# Side-chain replacements in a minibinder against RsfS

The target is ribosomal silencing factor RsfS.

Target sequence: MEEIKITDLSSASPREVADKIIDILDYKDAKGIKLLHVEEKTILADYFVLCNGNSNTQLRSYAGELEYKMGLCNRPPRTIEGYNEASWIVLDFHSVIVHIFNKETRTFYNLEKLWEAATEEDISAQLRKKD

Starting binder sequence: MSEYTKELLRIFRKNRRAFLTFLHFYINENADFLTEEELEELVEIFERYSHPDSPRPSEEDLEKFARIMERVERRKQ

The predicted pose of the binder on its target:
Amino acid sequence: MEEIKITDLSSASPREVADKIIDILDYKDAKGIKLLHVEEKTILADYFVLCNGNSNTQLRSYAGELEYKMGLCNRPPRTIEGYNEASWIVLDFHSVIVHIFNKETRTFYNLEKLWEAATEEDISAQLRKKD
Amino acid sequence: MSEYTKELLRIFRKNRRAFLTFLHFYINENADFLTEEELEELVEIFERYSHPDSPRPSEEDLEKFARIMERVERRKQ
């Protein structure tokens, strides 16, 4: 696997954890990847990472890849919820919470409004461009 | 109960973290439409499920939230 470097994240900062998660999701071609800095808006986490998929199978694939790769980095998720139903999967990496949505769910519940006040970080330079 | 609310509760029964996330931001977005008693009830529910070892939300707490959401929607009309 030449594109995702496995590094030890056991002492990584919240942002470093979030960045690795984003790289893994981007490598899997997840869409709608967003990084929200939520430390000032909630006690639940320092960062949310959002993405969406088009099917239950795709959502499970993203969650499974995150669990596997982050485990190799010594930073497995504490919990994974919603995996079986796979309409809204949440992975808890302590200071970073990953929300994987079915695209319909993301639109139907108007979830973009819930995050409206959160600071979205610019990750455009981090996302891979394939020529 | 609206179809929107029914589908949310179906998710929350099996996804405590989704419930906590939605509830937190619901309180913030809708504070102007909540009575003091309703706000206290929602904060108590949030605190009950905010511990790492908390169980999934009970049917009683989900029904309380659903009733509050319905009252808020009527106040917005």

All structures and binding effects described here are predictions, and none of the binders has been made or assayed.

## 1. T21S

With T21S, the modelled interface deteriorates relative to the starting design. Binder Thr21, in helix 2, rests against target Phe48, His99 and Trp115, whereas the serine mutant cannot be placed on the target with confidence. Serine keeps the hydroxyl but lacks threonine's methyl group, which suggests that this small piece of nonpolar surface matters among the target's aromatic rings. The starting design remains the incumbent, the best design so far.

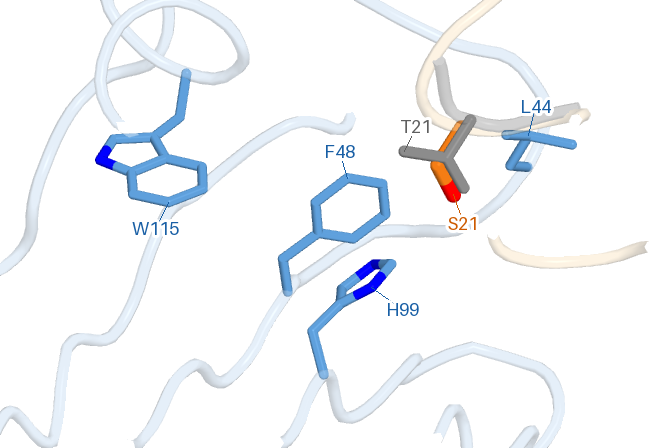
T21S near target Leu44, Phe48, His99 and Trp115, with the old side chain in gray, the new one in orange and target residues in blue. These views use one predicted model apiece and draw its polar contacts as dashes; only those that persist from model to model count as bonds in the text.

## 2. E29D

E29D leaves the modelled interface essentially unchanged. Binder Glu29, further along helix 2, only grazes target Lys113 and Leu114, and aspartate does the same. Shortening a peripheral side chain while keeping its charge apparently alters little that the target encounters. The incumbent stands.

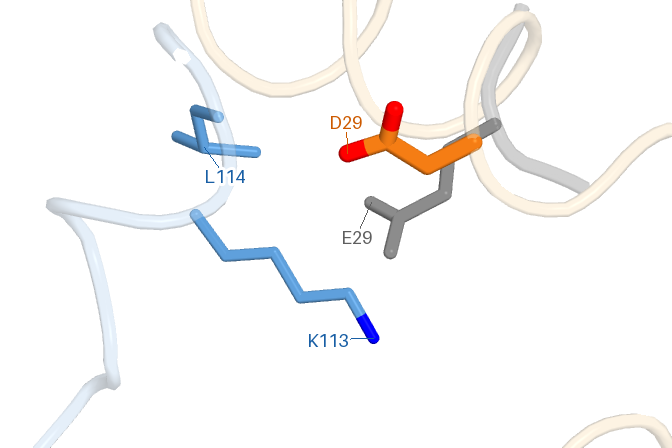
E29D beside target Lys113 and Leu114.

## 3. A18L

A18L makes the modelled interface deteriorate sharply. Binder Ala18, in helix 2, sits against target Trp88, and the leucine mutant has no reliable binding pose. Alanine lets a helix approach an aromatic ring closely, so the likely explanation is that a larger side chain does not fit in the available space. Ala18 is retained.

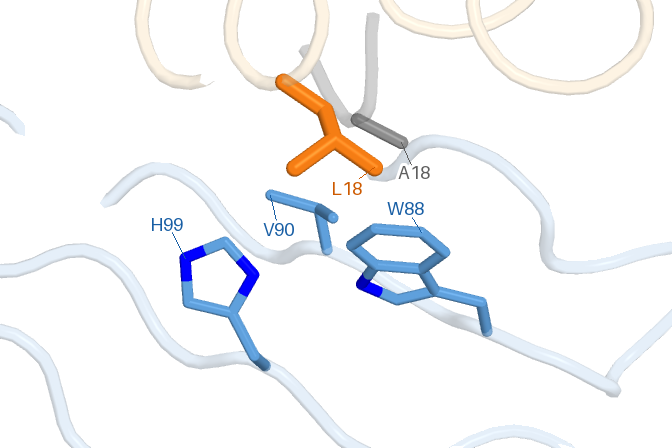
A18L with target Trp88, Val90 and His99.

## 4. E7G

Under E7G, the modelled interface improves. Binder Glu7, in helix 1, has no persistent contact with the target, while glycine there brushes target Tyr109. Elsewhere, binder Phe25 loses its packing against target Trp115. Removing a charged side chain may ease the approach of helix 1 to the tyrosine, although these contacts do not clearly explain the gain. The E7G mutant becomes the incumbent.

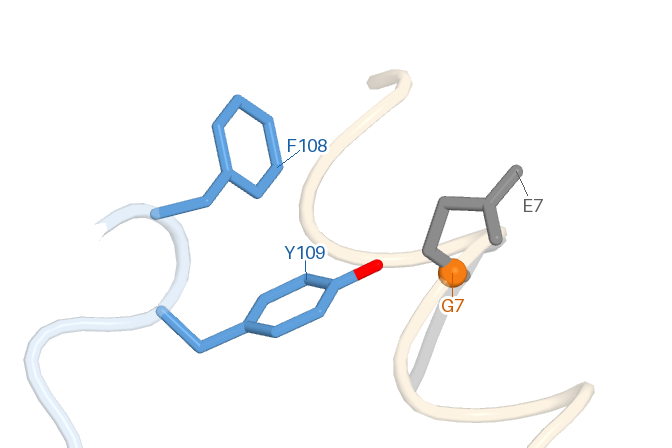
E7G next to target Phe108 and Tyr109.

## 5. N15K + A18V

When N15K + A18V is introduced, the modelled interface deteriorates severely. Binder Asn15, in the loop between helices 1 and 2, lies against target Glu81 and hydrogen-bonds to the backbone of target Trp88, the residue on which binder Ala18 rests. No dependable pose emerges for the mutant.

Lysine may be too long to reproduce the asparagine's hydrogen bond, and branched valine may crowd the tryptophan, as leucine appears to. The two effects cannot be separated, and neither replacement is kept.

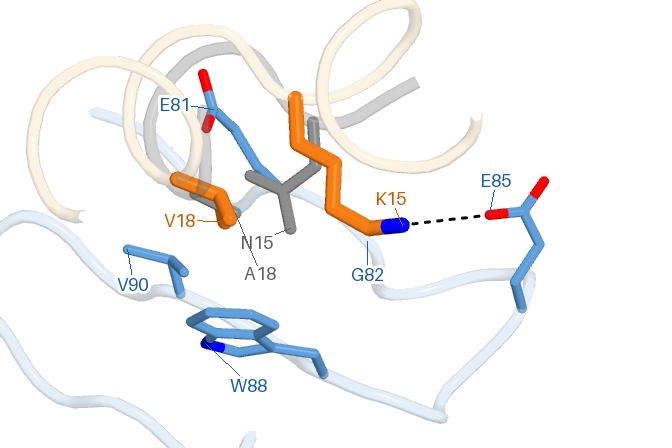
N15K + A18V among target Glu81, Gly82, Glu85, Trp88 and Val90.

## 6. N15P + Y26N

In the N15P + Y26N mutant, the modelled interface deteriorates greatly. The binder's position becomes uncertain, so its new contacts cannot be described. Proline lacks the side-chain amide that suits binder Asn15 to the backbone of target Trp88, and it also restricts the shape of the loop. Binder Tyr26, in helix 2, has only a glancing contact with target Leu114. This makes the loop replacement the more plausible cause, without establishing it. The incumbent is unchanged.

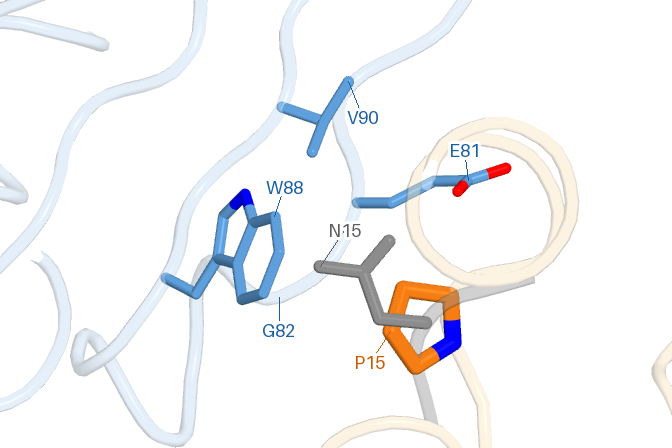
The N15P replacement with target Glu81, Gly82, Trp88 and Val90.

## 7. E29Q

With E29Q, the modelled interface holds steady. Binder Glu29 makes no lasting target contact in the present incumbent, while glutamine hydrogen-bonds to the backbone of target Lys113 and Leu114. Its amide can donate hydrogen bonds, which a carboxylate cannot, but at the edge of an interface such bonds may simply replace those made with water. The replacement is not carried forward.

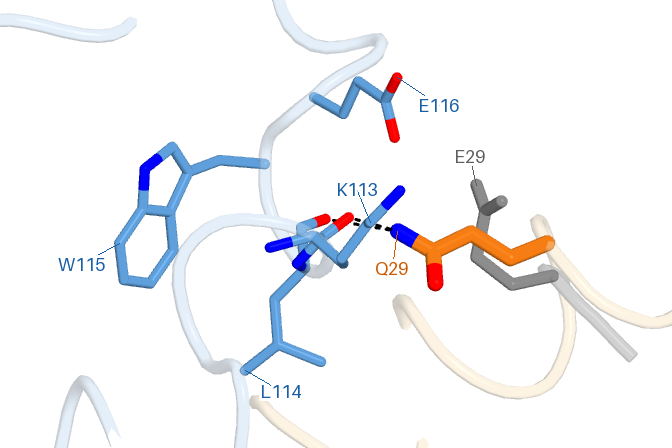
E29Q alongside target Lys113, Leu114, Trp115 and Glu116.

## 8. R17H

R17H makes no appreciable difference to the modelled interface. Binder Arg17, near the start of helix 2, packs against target Glu81 and Val90 and forms a salt bridge with target Asp92, but it also lies near the positive charge of target Arg78. Histidine preserves the backbone hydrogen bond from this position to Glu81, touches Val90 and Asp92, and hydrogen-bonds to Asp92. Losing the salt bridge and relieving the repulsion may roughly cancel. The incumbent stays in place.

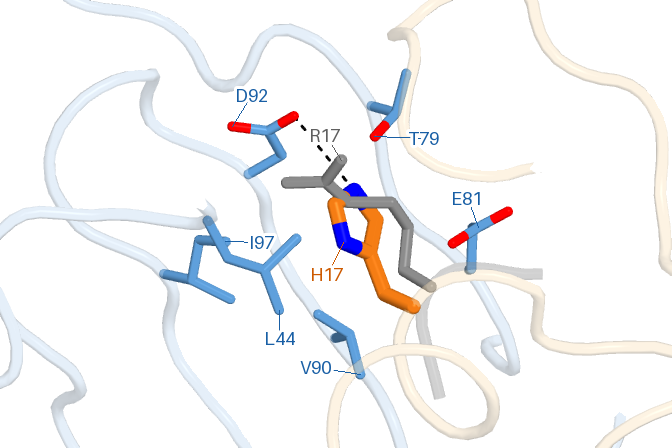
R17H with target residues including Glu81, Val90 and Asp92.

## 9. N15D + N28E

N15D + N28E causes the modelled interface to deteriorate. Binder Asp15 packs against target Glu81 and Gly82, but it loses the hydrogen bond to the target Trp88 backbone and brings a negative charge close to Glu81. Binder Arg16 gains a salbridge-forming partner in Glu81, evidently without making up the loss. At binder position 28, in helix 2, asparagine and glutamate both merely skim target Lys41.

Aspartate has nearly the shape of asparagine but no side-chain donor, so the contacts point toward position 15, although N28E cannot be excluded. Both replacements are dropped.

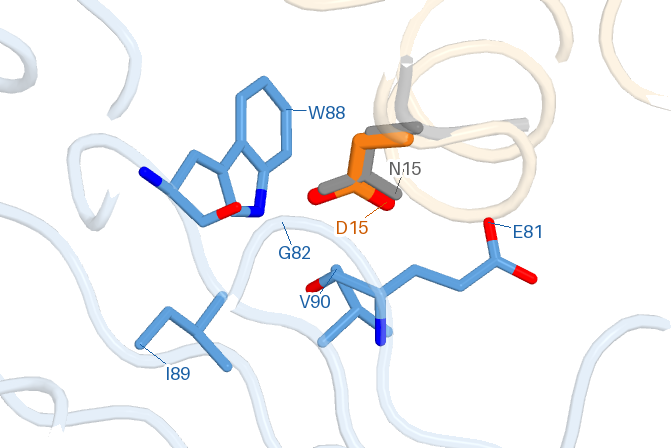
The N15D replacement near target Glu81, Gly82, Trp88, Ile89 and Val90.

## 10. N15Y

On replacement N15Y, the modelled interface deteriorates drastically. The contacts of binder Asn15 with target Glu81 and the Trp88 backbone give way to a complex with no well-defined arrangement. This single replacement shows that position 15 is sensitive in its own right. Together with the lysine, proline and aspartate mutants, it suggests that the site suits a compact, neutral hydrogen-bond donor. The incumbent keeps Asn15.

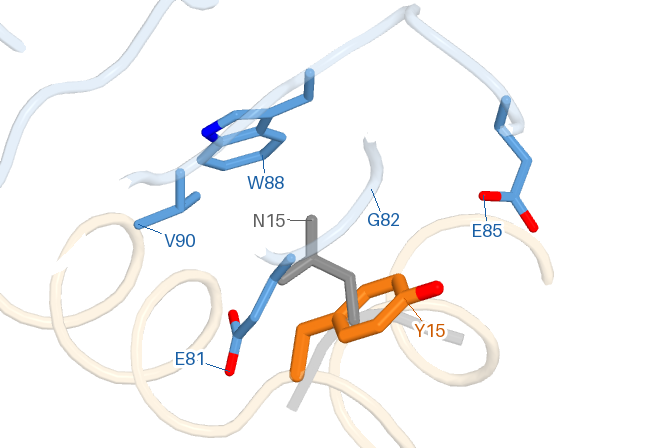
N15Y with target Glu81, Gly82, Glu85, Trp88 and Val90.

## 11. E3D

After E3D, the modelled interface is much the same. Neither glutamate nor aspartate at binder position 3, early in helix 1, keeps any regular contact with the target. A neutral result is reasonable for a replacement that conserves charge away from the binding surface, and it is not adopted.

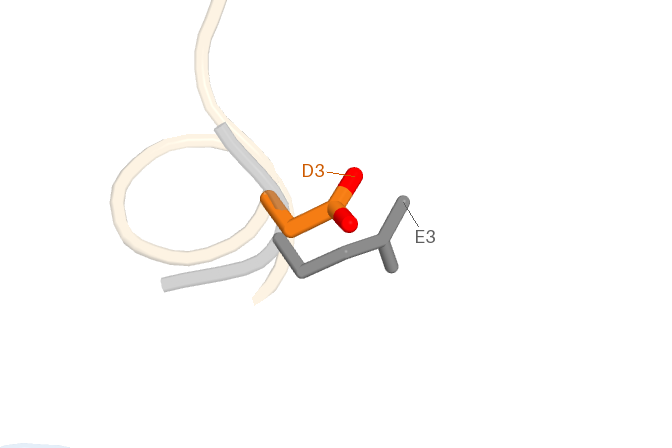
E3D, with no target residue near enough to be drawn.

## 12. H24F

H24F neither improves nor worsens the modelled interface to any clear degree. Binder His24, in helix 2, hydrogen-bonds to the backbone of target Lys41 and leans on target Thr42. Phenylalanine cannot form that bond, but it spreads its packing across target Lys41, Thr42 and Leu44. The broader nonpolar contact seems to compensate for the polar one, and the incumbent is retained.

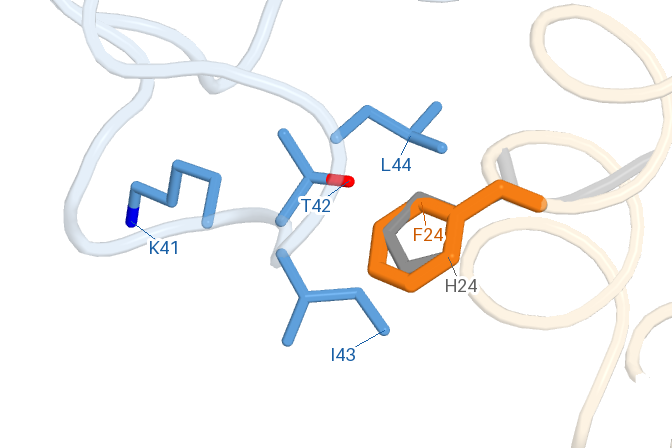
H24F against target Lys41, Thr42, Ile43 and Leu44.

## 13. A18F + F25W

For A18F + F25W, the modelled interface deteriorates steeply. The binder shifts on the target, and position 18 leaves target Trp88 for target Phe48 and His99. Binder Phe25, in helix 2, packs against target Phe48 and Leu114 in the incumbent; tryptophan instead meets Leu114 and Trp115 and hydrogen-bonds to the Leu114 backbone.

In the shifted pose, binder Ile11, Lys14 and Arg17 gain packing against target Val90, Glu81 and Leu44, respectively. However, binder Asn15 loses its hold on target Glu81 and Trp88, and the backbone hydrogen bond from binder Arg16 to Glu81 disappears. The added bulk probably displaces helix 2 and the loop before it, though the share of each replacement is unknown. Neither is kept.

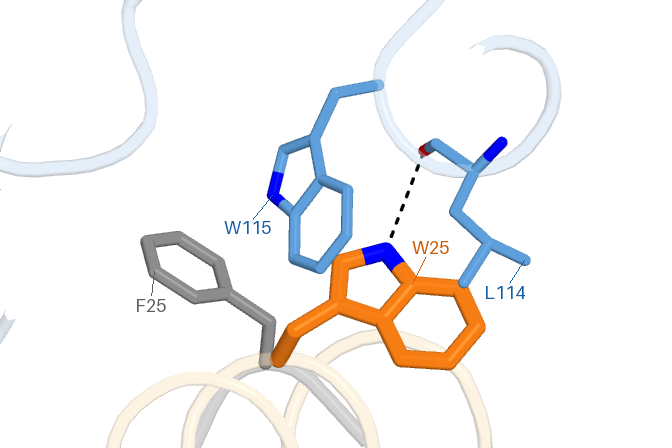
The F25W replacement beside target Leu114 and Trp115, with the old binder laid onto the new pose.

## 14. A18W

With A18W, the modelled interface deteriorates by a wide margin. Where binder Ala18 fits against target Trp88, tryptophan yields no trustworthy placement of the binder. Leucine and tryptophan alone, and valine and phenylalanine in double mutants, all accompany large predicted losses. Since all are hydrophobic and larger than alanine, lack of room is the simplest reading. The incumbent stands.

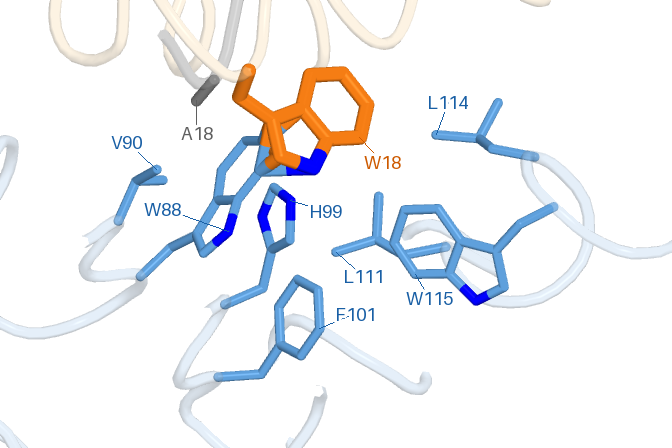
A18W amid target residues including Trp88, Val90, His99, Phe101 and Leu111.

## 15. K14Y + T21K

K14Y + T21K makes the modelled interface deteriorate heavily. In the incumbent, binder Lys14, at the end of helix 1, lies against target Glu85, and binder Thr21 against target Phe48 and His99. The mutant's pose is too uncertain to interpret. Lysine at position 21 would put a long, charged chain into a snug aromatic site, while tyrosine at position 14 removes a positive charge beside an acidic residue. Either could contribute, and both are discarded.

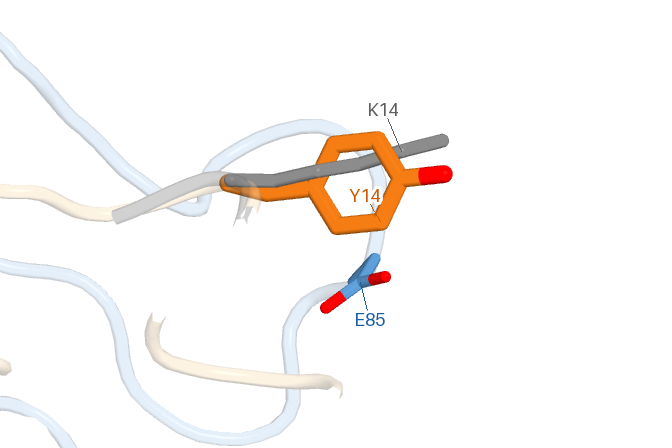
The K14Y replacement near target Glu85, with the mutant laid onto the earlier design's pose.

## 16. Y4F + F25L

Under Y4F + F25L, the modelled interface deteriorates. Binder Tyr4, in helix 1, packs against target Tyr109 and hydrogen-bonds to its backbone. Phenylalanine contacts target Phe108 and Tyr109 but, having no hydroxyl, gives up the bond. Binder Leu25 keeps the contact with target Leu114 and exchanges Phe48 for Lys113, while binder Thr21 gains packing against target Trp88.

The lost hydrogen bond is one possible cause and the fit of leucine another; this mutant does not distinguish them. The incumbent still carries only E7G.

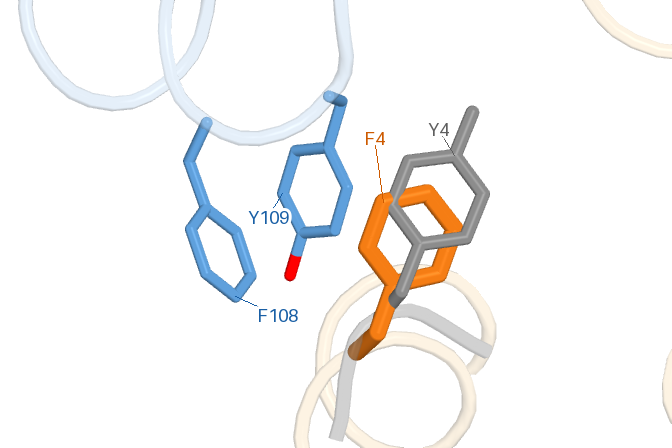
The Y4F replacement with target Phe108 and Tyr109.

## 17. R17L + K64R

In the R17L + K64R mutant, the modelled interface improves. Binder Leu17 keeps the backbone hydrogen bond to target Glu81 and packs against target Glu81, Val90 and Asp92. The salt bridge to Asp92 is gone, as is the like-charge approach to target Arg78. Binder position 64, in helix 4, has no sustained target contact as either lysine or arginine.

Position 17 is thus the likelier source of the gain, though it is not isolated. Histidine also avoids the repulsion without benefit, so leucine's nonpolar fit against Val90 may be the difference. Both replacements join E7G in the incumbent.

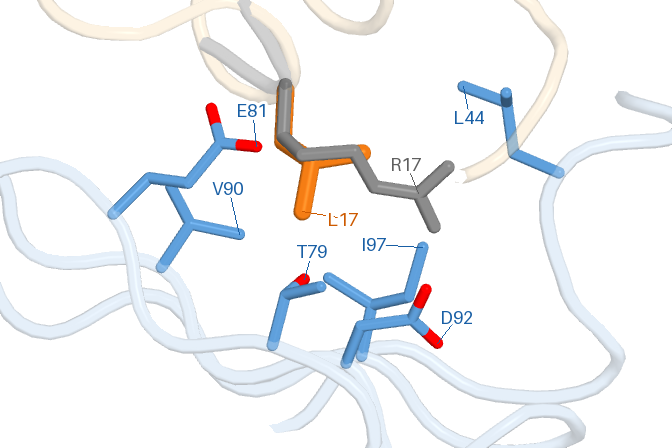
The R17L replacement with target residues including Glu81, Val90, Asp92 and Ile97.

## 18. F25G

With F25G, the modelled interface improves greatly. Binder Phe25 packs against target Phe48 and Leu114, whereas glycine makes only faint contact with Leu114 and Trp115. The gains appear elsewhere: binder Phe12 now meets target Trp88, and binder Thr21 hydrogen-bonds to target His99 and packs against target Leu111.

Glycine usually destabilizes a helix, but removing the ring may let the surrounding surface settle more closely onto the target. This reading is compatible with the tryptophan and leucine double mutants, which both keep bulk at this position. F25G enters the incumbent.

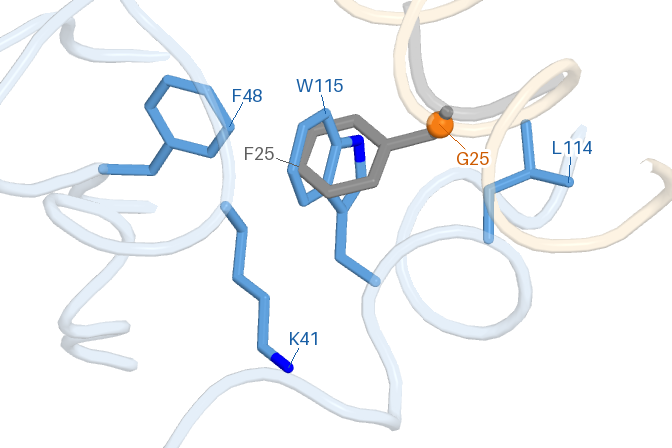
F25G with target Lys41, Phe48, Leu114 and Trp115.

## Final design and target preferences

The best design overall is E7G + R17L + F25G + K64R. Its interface is predicted with confidence and is greatly improved over that of the starting design.

Final binder sequence: MSEYTKGLLRIFRKNRLAFLTFLHGYINENADFLTEEELEELVEIFERYSHPDSPRPSEEDLERFARIMERVERRKQ

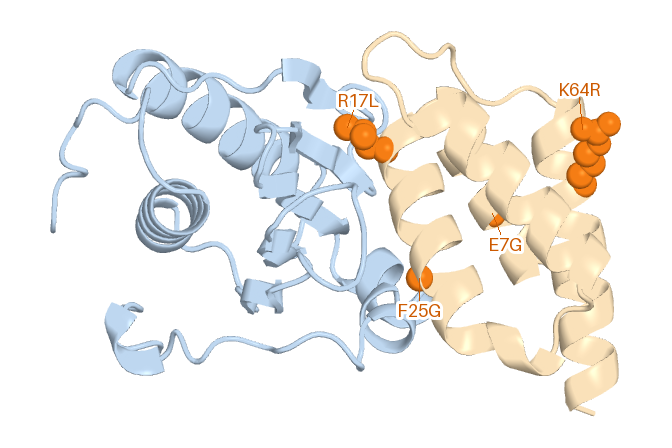
The whole final complex, with the target in pale blue, the binder in pale orange and side chains that differ from the start as orange spheres.

The predictions favor a binder that brings helix 2 and the preceding loop close to the target, using small side chains at the center. Binder position 15 does best as asparagine, bonded to the backbone of target Trp88, and position 18 as alanine, resting on the same residue. Threonine suits position 21, where it hydrogen-bonds to target His99 and packs among Phe48, Leu111 and Trp115. Glycine is favored at position 25, and probably leucine at position 17, over target Val90.

Larger side chains flank this center in the final model. Binder Tyr4, Leu8, Ile11 and Phe12 together cover target Trp88, Phe108 and Tyr109, with glycine preferred to glutamate at binder position 7. Binder Leu20 and Phe46 meet target Leu44, and binder Lys14 and Arg16 pair with target Glu85 and Glu81, respectively. Most of these flanking positions are not varied here, so their importance is inferred from contacts. Binder position 24 accepts histidine or phenylalanine, and conservative replacements at positions 3 and 29 make little predicted difference.

The predictions disfavor enlarging binder Ala18, replacing Asn15 or trimming Thr21 to serine. Double mutants also suggest avoiding a charge at binder position 21 or an acidic side chain at position 15, beside target Glu81. On this surface, they favor side chains that leave room for their neighbors to fit over added hydrophobic bulk at the center.